Q: A tyrosine sits on a helix of the target, a winged helix-turn-helix transcriptional regulator from the Terrabacteria group.

The target reads: MDYGTCAAVCNVLSDATRLKIVDMLSCEEMCACDLLEHLEISQSTLSYHMKALTSCGLVLGEKQGPWMRYHLDTTRFEELARYIGHLSMEKEDCICEAAKRNCADSIKVNEQMEEKK

The starting minibinder, 94 residues long, reads: SITLRDLMREGPSAAAYDRQLDFLMEEEDRYPSAELTAEMNRFASTDDELDRREQRKQQAGGQQQQEQQQAIEALQAEATRQADALADILERAQ

How do they meet?

A: The binder's second and third helices flank that tyrosine, Tyr48, and reach the polar residues around it. All structures and binding outcomes here are computed, and none has been checked by experiment.

Q: The binder's Asn41 hydrogen-bonds to the target's Arg18 and, through a backbone contact, Tyr48. Does N41W favour binding or disfavour it?

A: Disfavours it, in the prediction, and the candidate has no reliable placement. Tryptophan is probably too bulky to replace a small amide here.

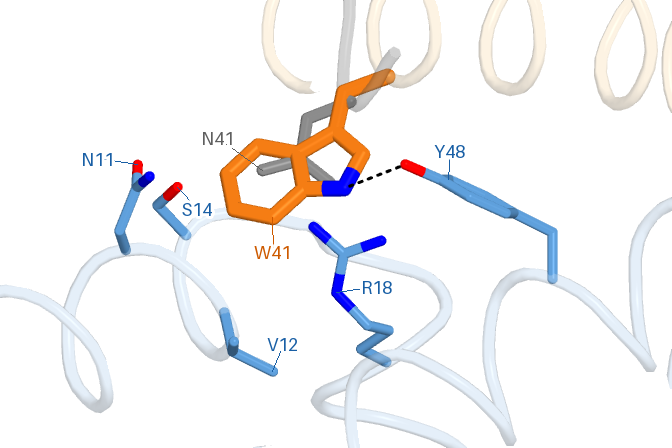
N41W near the target's Arg18 and Tyr48, with the old side chain gray, the new one orange and target residues blue. Only one of the repeated predictions is pictured each time, with dashes for its possible hydrogen bonds; only those that persist from model to model count as bonds in the text.

Q: The binder's Gln55 grazes the target's Glu40. Does Q55G raise, lower or preserve binding?

A: Preserves it, as modelled. Glycine makes no lasting contact, while the binder's Asp51 settles against the target's Ile41. The glutamine apparently adds little, and the starting sequence remains the working design.

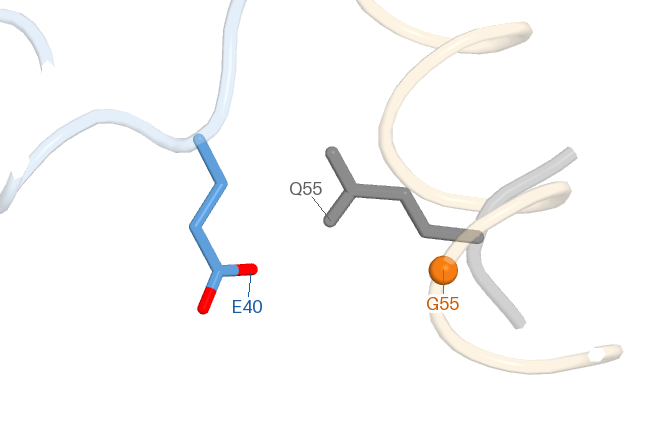
Q55G beside the target's Glu40.

Q: The binder's Met40 rests on the target's Tyr48. How would binding shift with M40F?

A: It is predicted to weaken, with no dependable pose. A rigid ring may fit poorly where flexible methionine can bend around the tyrosine.

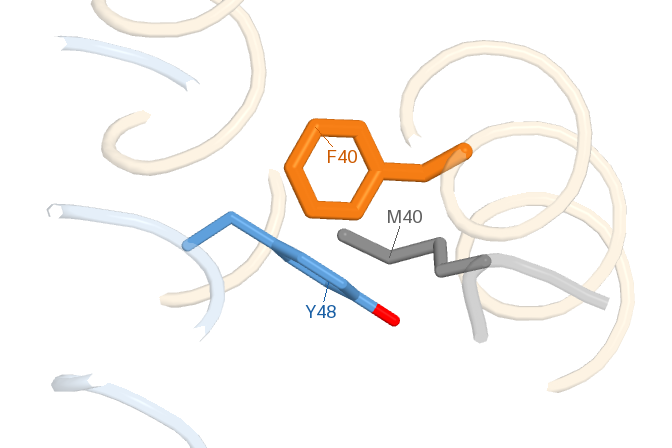
M40F beside the target's Tyr48.

Q: The binder's Leu21 also leans on that tyrosine. Does L21A reduce affinity?

A: Yes, predicted affinity falls, and the docking becomes uncertain. Alanine is probably too short to supply leucine's nonpolar cover.

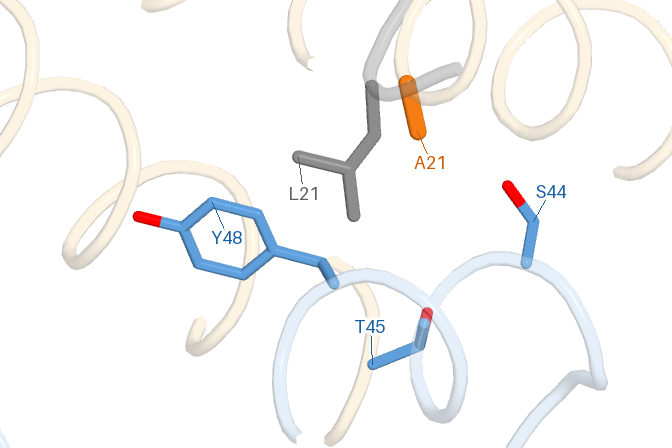
L21A with the target's Ser44, Thr45 and Tyr48.

Q: The binder's Asp29 forms a salt bridge with the target's Lys51. Is D29E favourable or unfavourable?

A: Neither, the prediction suggests. Glutamate only brushes the lysine, while the binder's Asp48 and Asp51 gain contact with the target's Ile41. This salt bridge may be dispensable, or those gains may offset it. The edit is not kept.

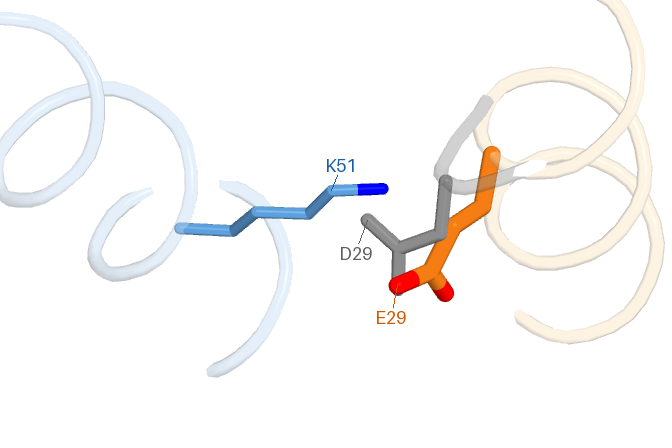
D29E beside the target's Lys51.

Q: The binder's Asp18 hydrogen-bonds to the target's Ser42 and lies against Ser44. Say whether D18P raises, lowers or preserves binding.

A: Lowers it, by computation, leaving the binding mode unresolved. Proline offers no hydrogen-bonding side chain and may distort the binder's second helix.

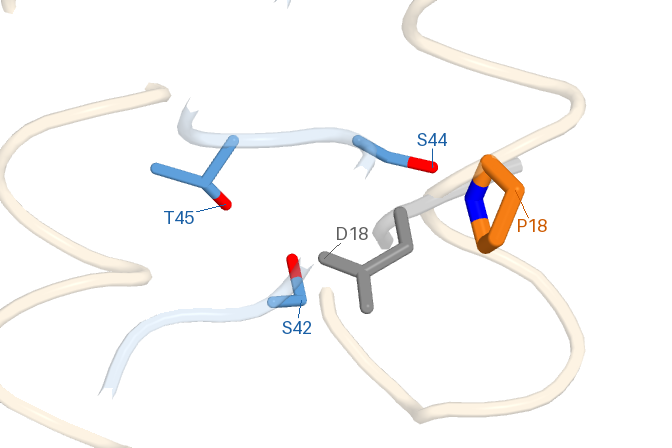
D18P with the target's Ser42, Ser44 and Thr45.

Q: Back to the binder's Gln55, just within reach of the target's Glu40. How would binding shift with Q55R?

A: It is expected to strengthen. Arginine lies along Glu40 and hydrogen-bonds to its backbone. A long, positive side chain plausibly suits this acidic loop. Q55R enters the working design.

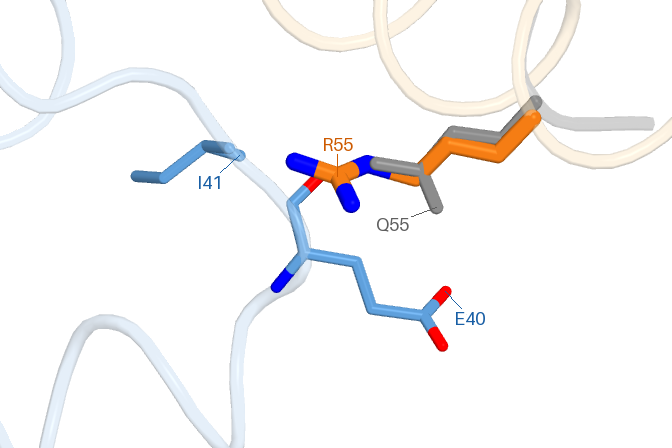
Q55R with the target's Glu40 and Ile41.

Q: The binder's Glu28 pairs with the target's Lys51. Does E28Y reduce affinity?

A: Yes, predicted affinity drops sharply, and no trustworthy complex emerges. Tyrosine removes the negative charge and adds a large ring, and either could be responsible.

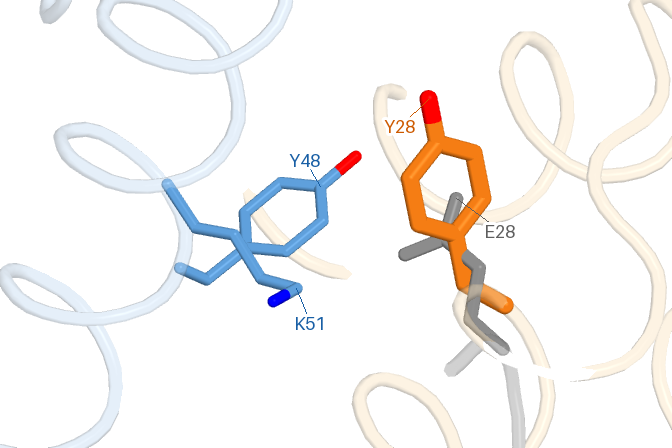
E28Y with the target's Tyr48 and Lys51.

Q: The binder's Lys57 has no stable contact with the target. Does K57A favour binding or disfavour it?

A: Neither, as modelled. Alanine makes no stable contact either, so the position seems to lie outside the interface. The lysine stays.

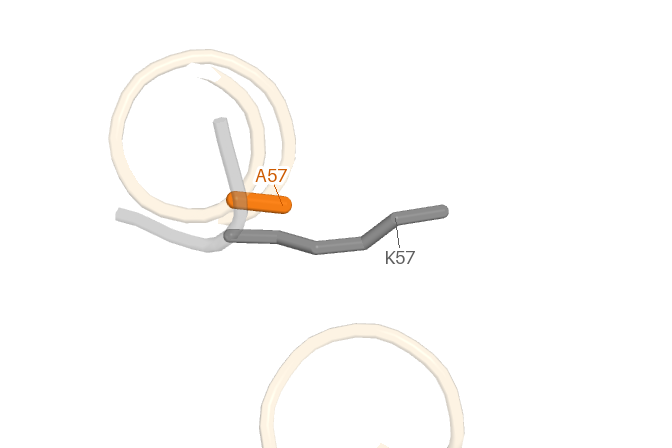
K57A, with no target residue near enough to draw.

Q: The binder's Asp48 hydrogen-bonds to the target's Thr17 and His49 and touches Ile41, but sits near the like-charged Asp15. Does D48L raise, lower or preserve binding?

A: Lowers it, in the prediction, and the binder's position becomes doubtful. Leucine removes the repulsion but cannot make the hydrogen bonds, which probably matter more.

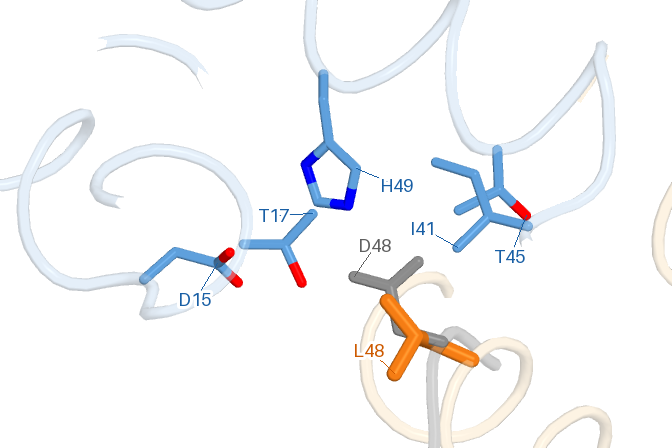
D48L among the target's Asp15, Thr17, Ile41, Thr45 and His49.

Q: Next door, the binder's Asp47 hydrogen-bonds to the target's Thr45. How would binding shift with D47L?

A: It is predicted to strengthen greatly. Leucine packs against Thr45, which now hydrogen-bonds to the binder's Asp48. The target's Ser44 also gains a hydrogen bond from the binder's Asp18 and contact with its Leu21. Threonine has a methyl as well as a hydroxyl, so nonpolar cover beside a polar partner may serve both. D47L joins Q55R in the working design.

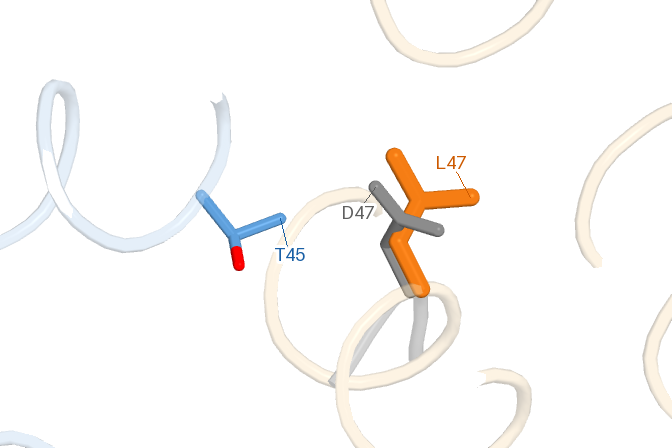
D47L beside the target's Thr45.

Q: The binder's Leu21 now touches the target's Ser44, Thr45 and Tyr48. Does L21K reduce affinity?

A: Yes, computed affinity falls steeply, with no convincing pose. Lysine probably puts a charge into a sheltered spot. Together with the alanine result, this suggests a need for nonpolar bulk.

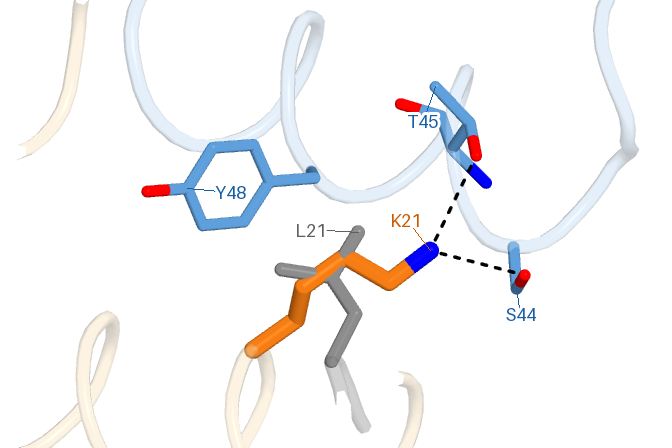
L21K with the target's Ser44, Thr45 and Tyr48.

Q: The binder's Arg55 lies against the target's Glu40 and hydrogen-bonds to the backbone of Glu40 and Ile41. Is R55K favourable or unfavourable?

A: Unfavourable, as predicted. Lysine still touches Glu40 but loses the backbone bonds. Charge alone seems insufficient, and arginine's broad, hydrogen-donating tip probably supplies what lysine, glutamine and glycine lack.

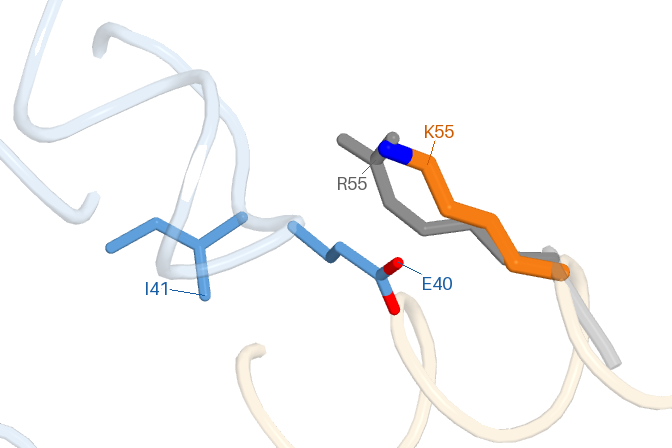
R55K with the target's Glu40 and Ile41.

Q: The binder's Met25 nestles against the target's Ser47, Tyr48 and Lys51, with a backbone hydrogen bond to the lysine. Say whether M25W raises, lowers or preserves binding.

A: Lowers it by a wide margin in the prediction, and the candidate cannot be placed reliably. Tryptophan likely overfills a space that slender methionine fits.

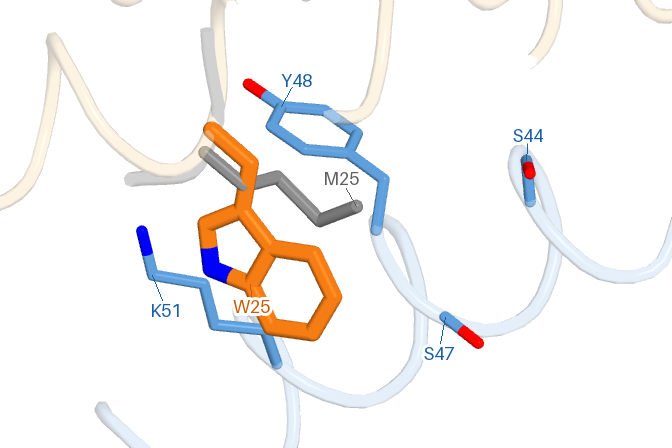
M25W with the target's Ser44, Ser47, Tyr48 and Lys51.

Q: The binder's Asp18 now both touches and hydrogen-bonds to the target's Ser44. How would binding shift with D18T?

A: It is not expected to shift much. Threonine keeps both interactions, though the binder's Asp51 loses a hydrogen bond to the backbone of the target's Ser42. A small polar group seems sufficient, charged or not. The working design keeps aspartate.

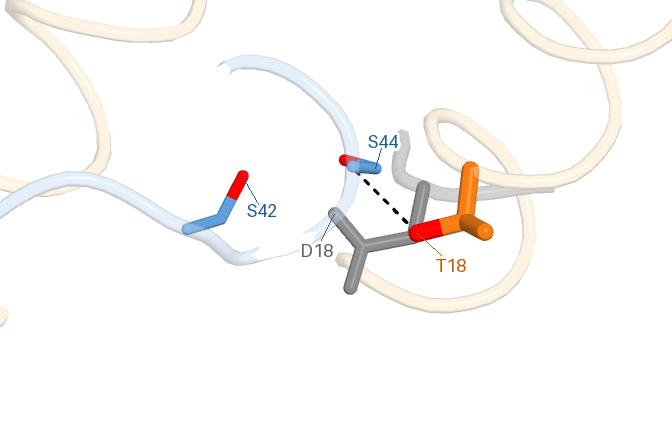
D18T with the target's Ser42 and Ser44.

Q: The binder's Leu47 covers the target's Thr45. Does L47T reduce affinity?

A: Yes, modelled affinity declines heavily. Threonine hardly reaches Thr45, and the contacts that the binder's Asp18, Leu21 and Asp48 gained with D47L disappear. Leucine's longer nonpolar side chain seems to seat its neighbours in a way that neither threonine nor aspartate does.

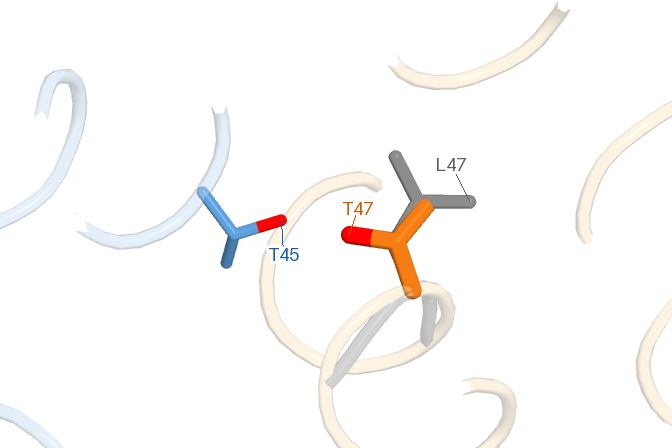
L47T beside the target's Thr45.

Q: The binder's Asp48 now hydrogen-bonds to the target's Thr17, Thr45 and His49, still touching Ile41 and close to Asp15. Does D48V favour binding or disfavour it?

A: Strongly disfavours it, by prediction. Valine keeps only the Ile41 contact. The binder's Ser45 gains a hydrogen bond to the target's Asp15, but its Asp18 and Leu21 lose interactions with the target's Ser44, and its Leu47 leaves Thr45. As with D48L, the likely cause is a nonpolar group facing polar partners.

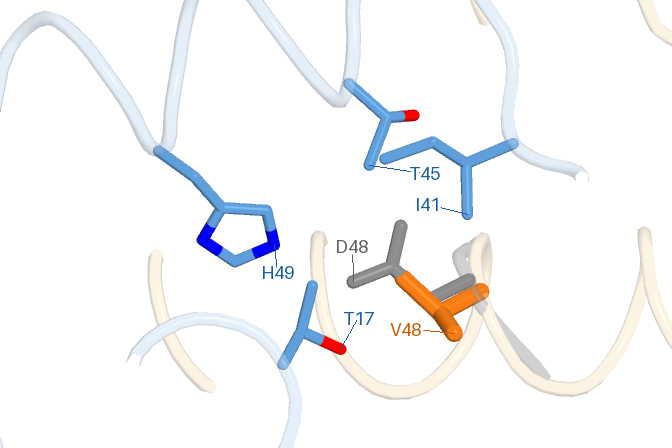
D48V with the target's Thr17, Ile41, Thr45 and His49.

Q: The binder's Asp51 touches the target's Ile41 and hydrogen-bonds to the backbone of Ser42. Does D51H raise, lower or preserve binding?

A: Raises it, as computed. Histidine rests on Ser42. The binder's Arg55 gains a salt bridge with the target's Glu40, its Arg52 bonds to the backbone of the target's Leu39, and its Asn41 packs against the target's Tyr48. Hydrogen bonds from the binder's Asp18 to the target's Ser44, and from Arg55 to the target's Ile41 backbone, are lost. Removing a negative charge may free the nearby arginines to engage the acidic loop. D51H is kept.

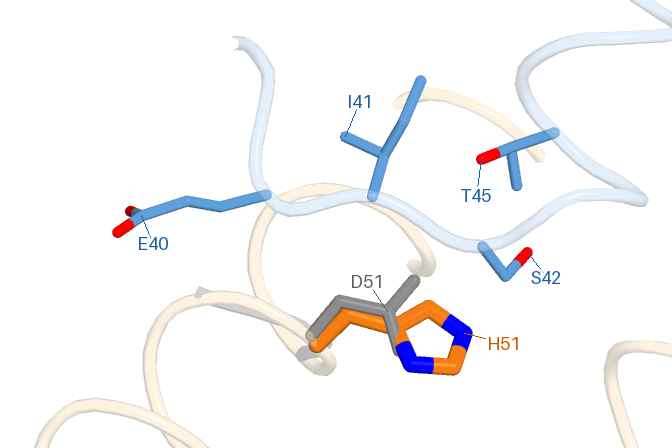
D51H with the target's Glu40, Ile41, Ser42 and Thr45.

Q: Which design comes out best?

A: The one carrying D47L, D51H and Q55R. Its interface is modelled with confidence, and its predicted binding is far better than at the start.

It reads: SITLRDLMREGPSAAAYDRQLDFLMEEEDRYPSAELTAEMNRFASTLDELHRRERRKQQAGGQQQQEQQQAIEALQAEATRQADALADILERAQ

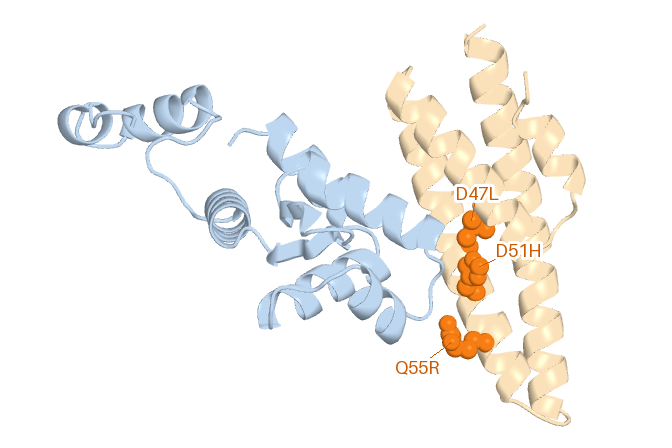
The final complex, with the target pale blue, the binder pale orange and the changed side chains as orange spheres.

Q: What does this target want from a binder?

A: The predictions favour snug nonpolar packing around the target's Tyr48, from the binder's Leu21, Met25 and Met40, with a compact polar Asn41 reaching the target's Arg18. They also favour leucine at binder position 47, over the target's Thr45, next to an Asp48 that bonds to the target's Thr17, Thr45 and His49.

At the edges, they favour the binder's Glu28 opposite the target's Lys51, a small polar residue at binder position 18 by the target's serines, and the binder's His51 and Arg55 along the target's loop from Glu40 to Ser42. Binder positions 29 and 57 tolerate the edits tried.

They weigh against large aromatic rings at binder positions 25, 28, 40 and 41, alanine or lysine at 21, and proline at 18. They also disfavour short polar residues at 47, nonpolar ones at 48, and lysine in place of arginine at 55.